Student: What is the target, and where does the binder sit?

Tutor: It is an anti-sigma factor antagonist from Streptomyces, possibly just one domain. The site is mostly helical, with hydrophobic side chains bordered by arginines.

Student: Here is the target sequence: MTSLFHLCTACPHTHVSRDVRDGLTVVRIRGEVDIATAPEIQARLDEATRPTVPRVLIDLTDVDFMDCSGLRLLVRAERRVRERSGELRLLFHQPAIHKLLRAGGLAARFRTAAPPLERSP

And the starting 70-residue minibinder: PEEYLDYLDREMRAHIAAGNAREAKRLHKAMIRVFEENPDDPIVNYRFDRFSQMYFRFIDRNGLDADDDQ

Structure prediction before any mutation:
């Protein structure tokens, strides 16, 4: 029994990266999306949606947990893209993310994309 | 805006107490519109998160998808 482990239950493990290829901005989010991680994620999404006519893919395939803070972030990004006549797509496979979007009344709001990581950049 | 947020919160609590999942979802959509009109307001952001948490706890507790708009 390894009962001597130090408890680190609140470590923020979320990593957000941005990559731009052929005019497509890919924002990849890993880990947890909640009130603690939302400010950093928002800042990165704001950067990705700042251009005129932005083309953005939000890659959620490595998200382990998302709550309603995630809904707010996605709505914000979609609104910014729509106002700029751009295109936003989500990439996810988790049933929990689908349920969150559907129950929140947002299932038709977002377009999905094929996994970009399964295709060589 | 805070007055309207208080109204939405009060209505959501009432519909949750009555088990009205369809109306709760309608109010959640209304809160989304408030956020879209005030996306940089930190009070609105905080109130949205709390409002949505209350709504999703209700949906999860009752095993509902609140998909009456189909």
């Amino acid at each position: 029994m390894t009962s001597l482990f130090h408890l680190c239950t609140a470590c923020p493990h979320t990593h957000v990266s941005r990559d731009v290829r052929d005019g497509l901005t890919v924002v990849r989010i890993r880990g947890e999306v909640d009130i603690a991680t939302a400010p950093e994620i928002q800042a990165r999404l704001d950067e990705a949606t700042r251009p005129t006519v932005p083309r953005v893919l939000i890659d959620l395939t490595d998200v382990d947990f998302m709550d309603c803070s995630g809904l707010r972030l996605l709505v914000r990004a979609e609104r910014r893209v729509r106002e700029r006549s751009g295109e936003l797509r989500l990439l996810f496979h988790q049933p929990a993310i689908h349920k969150l979007l559907r129950a929140g009344g947002l299932a038709a709001r977002f377009r999905t994309a094929a996994p970009p990581l399964e295709r060589s950049p | 805006p805070e007055e309207y947020l208080d109204y939405l919160d009060r209505e959501m609590r009432a519909h949750i107490a009555a088990g009205n999942a369809r109306e709760a979802k309608r109010l959640h959509k209304a809160m989304i519109r408030v956020f879209e009109e005030n996306p940089d307001d930190p009070i609105v952001n905080y109130r949205f998160d709390r409002f949505s948490q209350m709504y999703f706890r209700f949906i999860d507790r009752n095993g509902l998808d609140a998909d009456d708009d189909q």

Tutor: All structures and outcomes here are computed, not measured. Each trial is compared with the parent sequence, the best design so far. Mutated residues are always the binder's, and the partners they touch are the target's.

Student: What happens with phenylalanine in place of Gln53 and tryptophan in place of Tyr55?

Tutor: Predicted affinity is lower. Trp55 keeps tyrosine's contacts with Ala103, but Phe53 only grazes Cys68, where glutamine packed. The binder's His28 loses its hydrogen bond to the target's Gly104, so the added bulk may shift the fit.

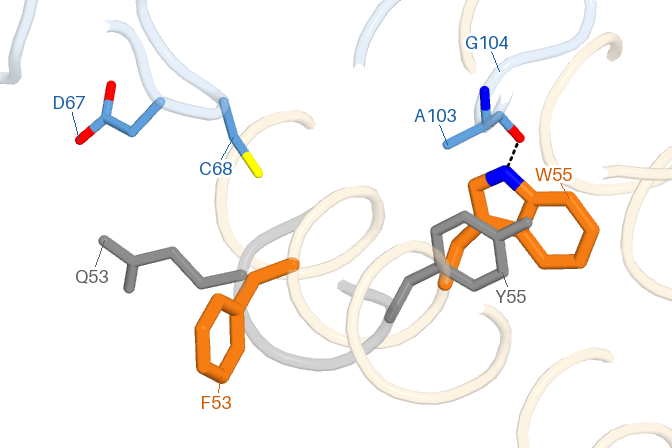
Phenylalanine in place of Gln53 and tryptophan in place of Tyr55 near target Cys68, Ala103 and Gly104, with old side chains gray, new ones orange and target residues blue. Throughout, dashed lines are the polar contacts of just the one model drawn; some don't hold up in repeat predictions, and the text doesn't count them.

Student: Tyrosine in place of Phe35, with alanine in place of Phe48?

Tutor: Predicted binding is much weaker, and the binder has no reliable placement. Both original rings lie against Arg72, and Phe35 also covers Val75 and Arg76. Removing one ring and making the other more polar probably spoils that packing.

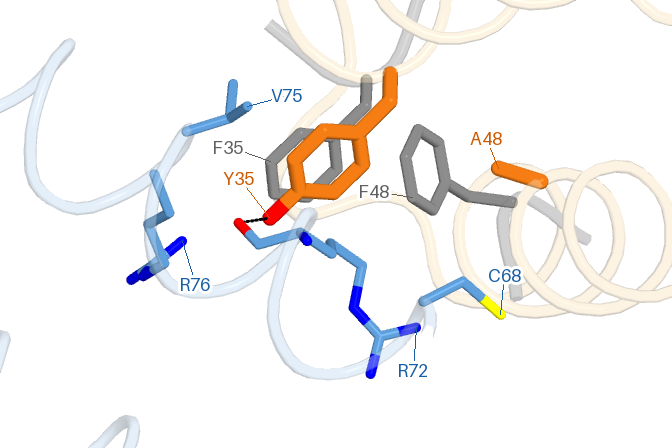
Tyrosine in place of Phe35 and alanine in place of Phe48, near target Arg72, Val75 and Arg76.

Student: How about leucine in place of Phe35, alanine in place of Ser52 and leucine in place of Tyr55?

Tutor: Predicted affinity is essentially unchanged, so the parent sequence stays. Leu35 still meets Arg72 and Val75, and Ala52 still meets Cys68. Leu55 loses the hydrogen bond to Ala103's backbone, but new packing elsewhere may compensate.

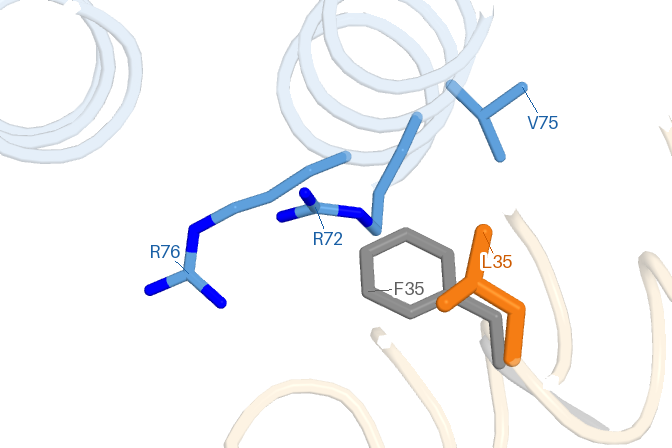
Leucine in place of Phe35, beside target Arg72, Val75 and Arg76.

Student: Arginine in place of Pro39, and glutamine in place of Asn45?

Tutor: This is computed to be strongly unfavorable, leaving the pose uncertain. Pro39's backbone accepts a hydrogen bond from Arg76, and Asn45 rests on Arg72. A new positive charge among these arginines may be repelled, though neither mutation is isolated.

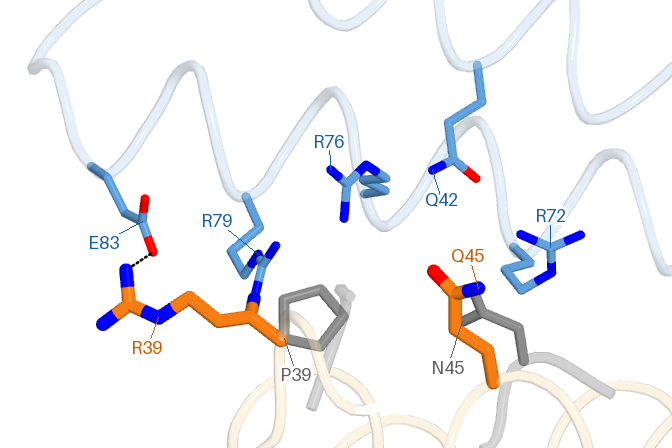
Arginine in place of Pro39 and glutamine in place of Asn45, near target Arg72, Arg76 and Arg79.

Student: And arginine in place of Lys25, serine in place of Asp40 and valine in place of Ser52?

Tutor: They are predicted to diminish binding sharply, with no dependable pose. Lys25 hardly reaches the target, but serine cannot replace Asp40's salt bridge with Arg76, and branched valine might crowd Cys68.

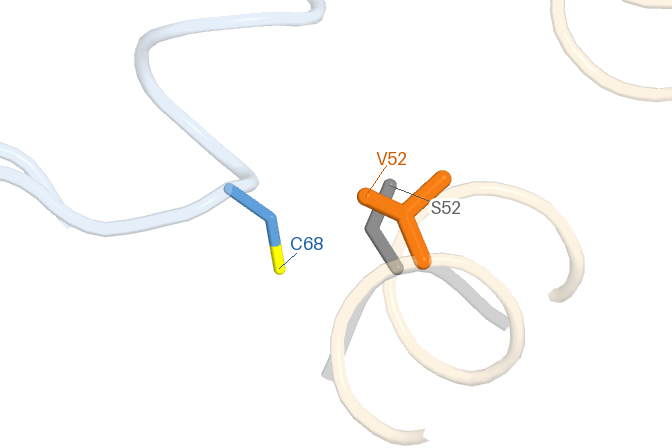
Valine in place of Ser52, beside target Cys68.

Student: What about alanine in place of Glu36 and serine in place of Asp49?

Tutor: Expect a far weaker binder, one the prediction cannot place with confidence. Glu36 forms salt bridges with Arg82 and Arg109, and Asp49 with Arg72. Losing both acids presumably removes much of the attraction to this positive surface.

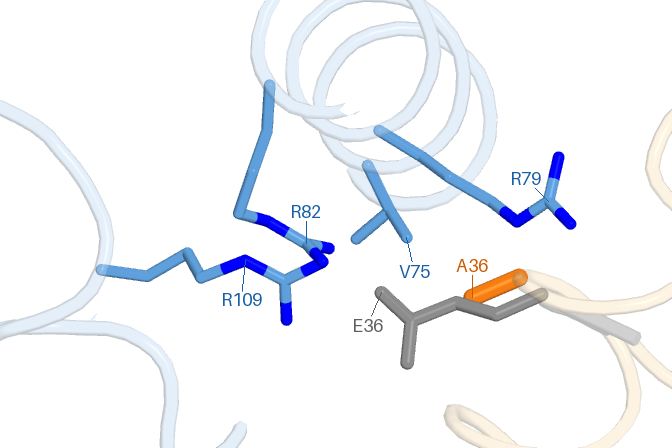
Alanine in place of Glu36, overlaid on the parent's pose near target Arg79, Arg82 and Arg109.

Student: Threonine in place of Ser52, tyrosine in place of Gln53 and asparagine in place of Gln70?

Tutor: Predicted binding is weaker. Thr52 still packs against Cys68, Tyr53 only brushes it, and position 70 has no lasting contact either way. An aromatic ring may again suit position 53 poorly, but the contacts settle little.

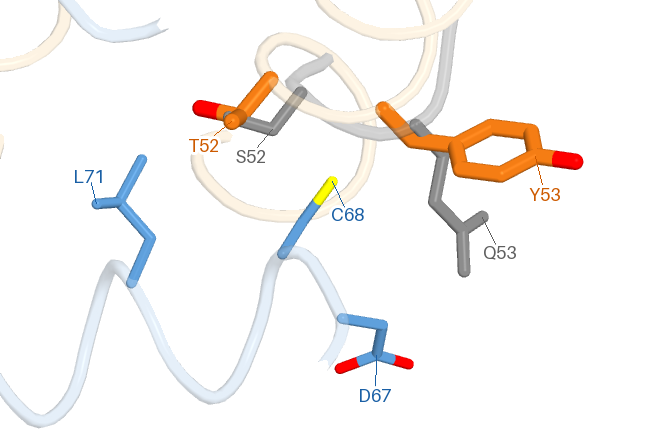
Threonine in place of Ser52 and tyrosine in place of Gln53, near target Cys68 and Leu71.

Student: Phenylalanine in place of Ile32, plus asparagine in place of Glu36?

Tutor: Predicted affinity is far lower, and no clear pose emerges. Ile32 fits against Val75 and Leu106, where a ring may be too large. Neutral asparagine also gives up Glu36's salt bridges.

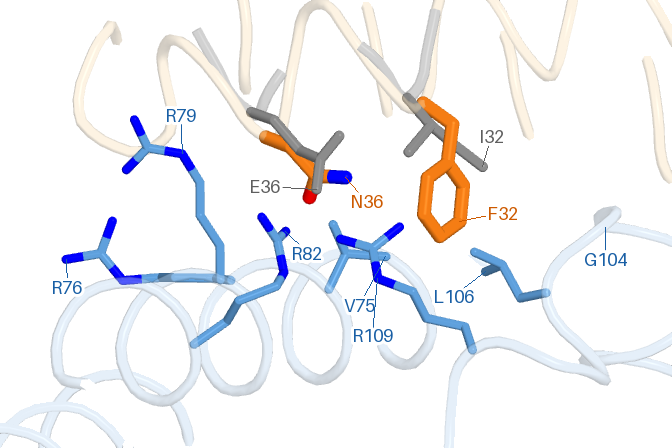
Phenylalanine in place of Ile32 and asparagine in place of Glu36, overlaid on the parent's pose near target Val75, Arg82, Leu106 and Arg109.

Student: What do proline in place of Asp49 and asparagine in place of Asp60 do?

Tutor: They are computed to be highly unfavorable, with the placement unresolved. The acids that pair with Arg72 and Lys99 both disappear, and proline probably distorts the binder's third helix.

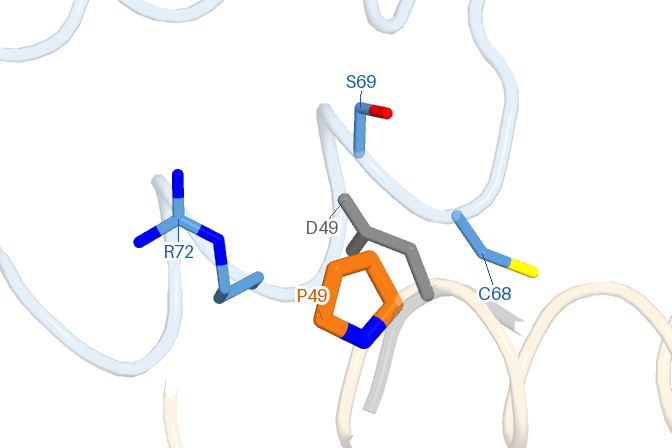
Proline in place of Asp49, near target Cys68, Ser69 and Arg72.

Student: Histidine in place of Lys29, threonine in place of Ile59 and histidine in place of Asp67?

Tutor: The set is predicted to diminish binding. His29 keeps the contact with Gly105, and Thr59 packs on Ala103, which isoleucine only skimmed. However, His67 loses aspartate's salt bridge with Arg102, a plausible cost.

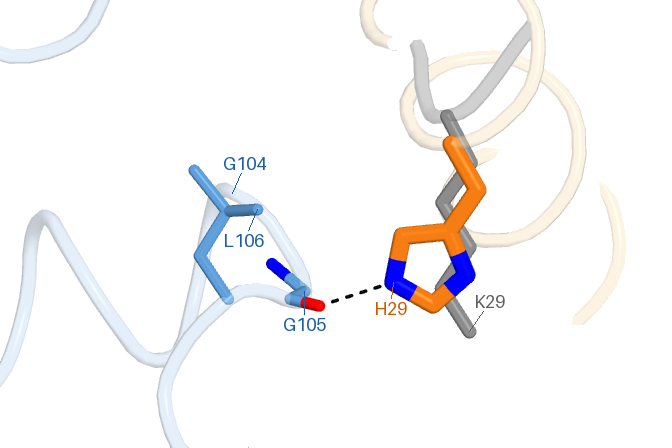
Histidine in place of Lys29, near target Gly104, Gly105 and Leu106.

Student: Valine in place of Phe56, and valine in place of Ile59?

Tutor: This pair is predicted to boost binding, and both join the parent sequence. Val56 keeps Leu100 and Ala103 while giving up Cys68, Leu71 and Gly104. Val59 now packs on Ala103, and the binder's Asp49 reaches Ser69. Smaller hydrophobic side chains may let the helix sit more snugly.

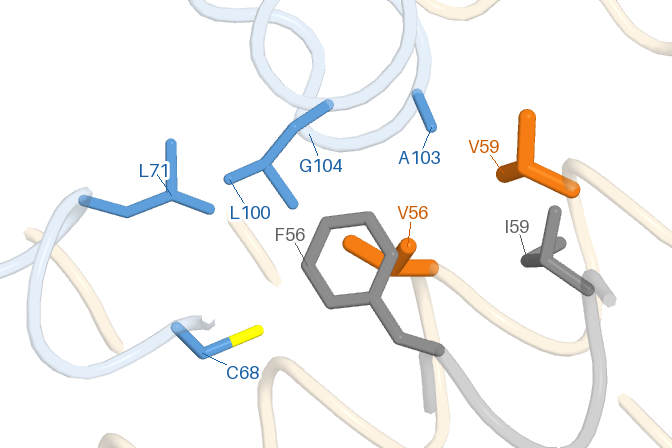
Valine in place of both Phe56 and Ile59, near target Leu71, Leu100 and Ala103.

Student: Arginine in place of Glu36, with glutamate in place of Asp49?

Tutor: Predicted binding is much weaker, without a trustworthy pose. Arg36 would face Arg82 and Arg109, likely turning attraction into repulsion. Glu49 keeps its charge, but its extra length may fit less well against Ser69 and Arg72.

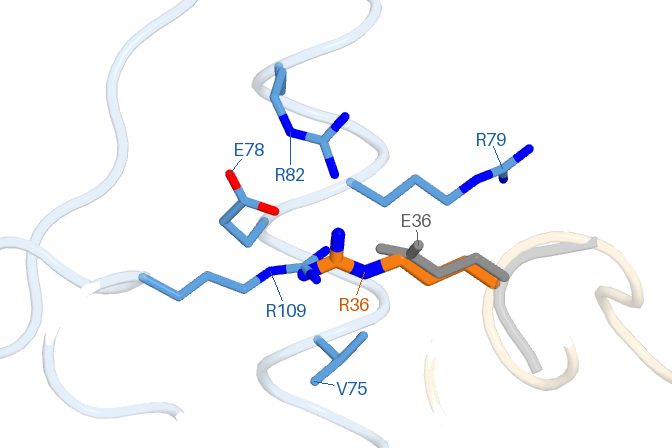
Arginine in place of Glu36, overlaid on the parent's pose near target Glu78, Arg82 and Arg109.

Student: How about glutamine in place of Asn45 and glycine in place of Ala66?

Tutor: This is expected to be a stronger binder, and it becomes the parent sequence. Gln45 keeps packing on Arg72 and adds a hydrogen bond from its own backbone. Gly66 trades alanine's packing on Ala103 for a backbone-to-backbone hydrogen bond with Arg102, perhaps helped by glycine's flexibility. Gln45's presence here points to Arg39 as the likelier problem earlier.

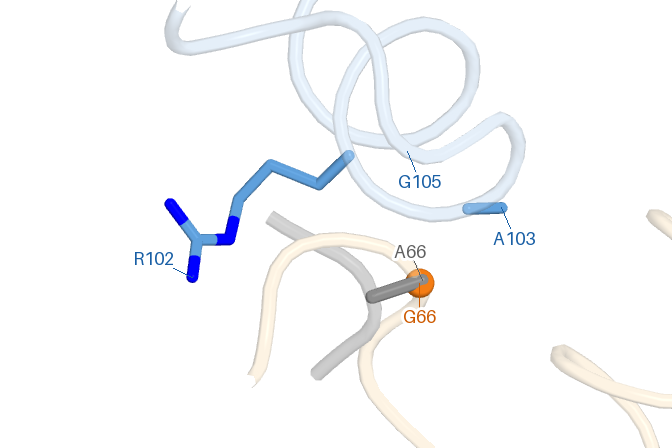
Glycine in place of Ala66, near target Arg102, Ala103 and Gly105.

Student: Isoleucine in place of Phe48, tryptophan in place of Tyr55 and tyrosine in place of Asp67?

Tutor: Predicted affinity is much lower, and the pose becomes doubtful. In the parent sequence, Phe48 covers Leu71 and Arg72, Tyr55 touches Gly104, and Asp67's side chain hydrogen-bonds to the backbone of Leu106 and Ala107. Tyrosine is unlikely to reproduce those bonds, though any of these mutations could contribute.

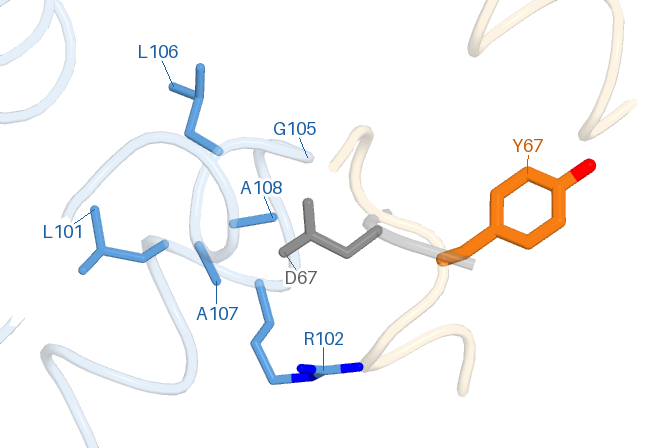
Tyrosine in place of Asp67, overlaid on the parent's pose near target Arg102, Leu106 and Ala107.

Student: Aspartate in place of Asn20, leucine in place of Phe51 and threonine in place of Gln53?

Tutor: Predicted affinity is higher, and all are carried forward. The contacts don't explain it: positions 20 and 51 make no steady contact with the target, and Thr53 only grazes Cys68, as glutamine does in this parent sequence.

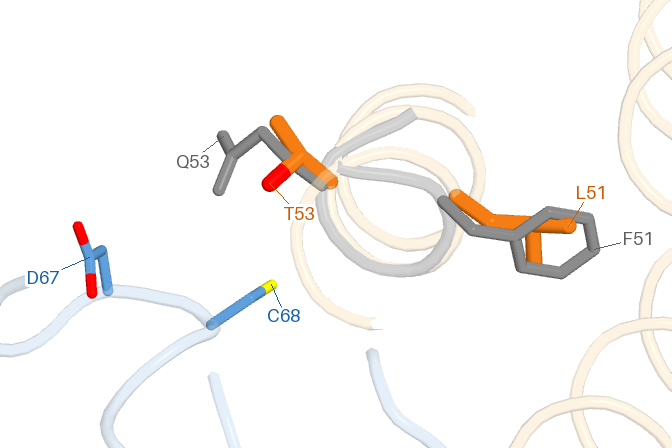
Leucine in place of Phe51 and threonine in place of Gln53, with target Asp67 and Cys68.

Student: Histidine in place of Phe48, leucine in place of Val56 and glutamate in place of Asp67?

Tutor: These are computed to be very unfavorable, with no convincing placement. Polar histidine may suit Leu71 poorly, leucine may crowd valine's spot against Cys68, Leu100 and Ala103, and glutamate may overreach aspartate's hydrogen bond to Ala107's backbone.

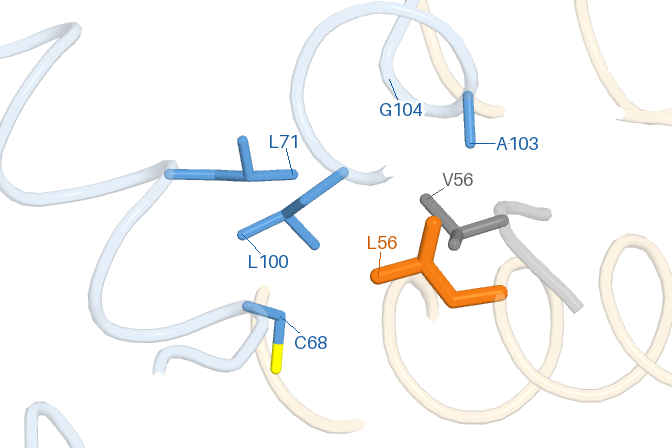
Leucine in place of Val56, near target Cys68, Leu100 and Ala103.

Student: Isoleucine in place of Val56, and glutamate in place of Asp65?

Tutor: Predicted binding is weaker. Ile56 exchanges Cys68 for Gly104, while Glu65 keeps the salt bridge with Arg102 and also touches Lys99. The binder's Gly66 and Asp67 lose hydrogen bonds to Arg102 and Ala107 respectively, suggesting that the tail is displaced.

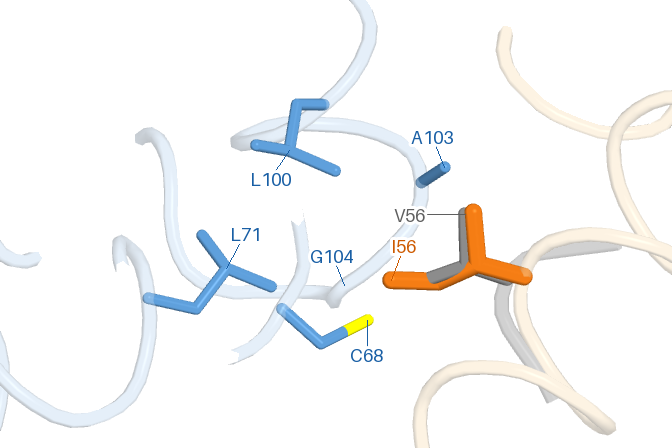
Isoleucine in place of Val56, near target Cys68, Leu100, Ala103 and Gly104.

Student: And alanine in place of Glu36, with asparagine in place of Asp60?

Tutor: They are predicted to diminish binding. Ala36 keeps the backbone hydrogen bond to Arg79 but loses its packing and the salt bridges with Arg82 and Arg109, and Asn60 no longer pairs with Lys99. The pose survives, unlike when either mutation accompanied a change at Asp49. That hints that Asp49 matters especially, although the parent sequence also differs.

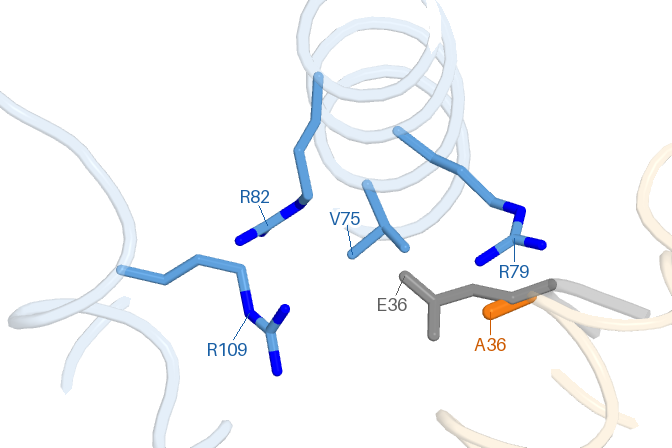
Alanine in place of Glu36, near target Val75, Arg79, Arg82 and Arg109.

Student: Which design comes out best overall?

Tutor: The one carrying Asp20, Gln45, Leu51, Thr53, Val56, Val59 and Gly66. Its interface is confidently modelled, and it is expected to be a much stronger binder than the starting design.

Its sequence is: PEEYLDYLDREMRAHIAAGDAREAKRLHKAMIRVFEENPDDPIVQYRFDRLSTMYVRFVDRNGLDGDDDQ

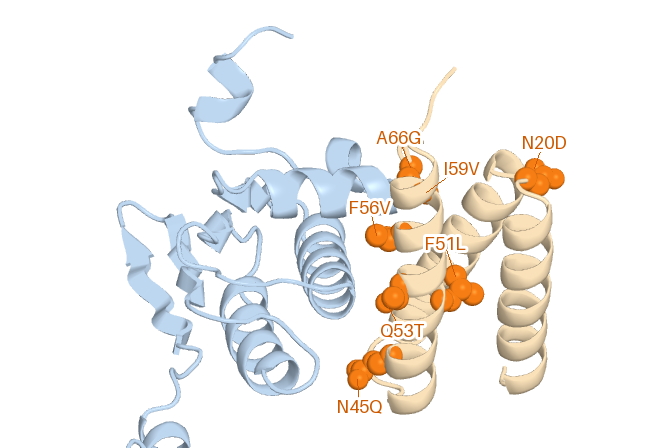
The whole final complex, with the target pale blue, the binder pale orange and side chains that differ from the start as orange spheres.

Student: So what does this target want from a binder?

Tutor: With mutations made in groups, individual roles remain inferences. The predictions favor acids facing the target's positive residues: the binder's Glu36 with Arg82 and Arg109, Asp40 with Arg76, Asp49 with Arg72, Asp60 with Lys99, and Asp65 with Arg102.

They also favor well-sized hydrophobic side chains: the binder's Ile32 on Leu106, phenylalanine or perhaps leucine at 35 on Arg72 and Val75, Phe48 on Leu71 and Arg72, and compact valines at 56 and 59 on Ala103. The binder's Gln45 rests on Arg72, while Gly66 and Asp67 in its tail hydrogen-bond to the target's backbone.

What the predictions suggest avoiding is removal of those acids, positive charge at binder positions 36 or 39, proline at 49, and extra bulk at 32, 53, 55, 56 or 67.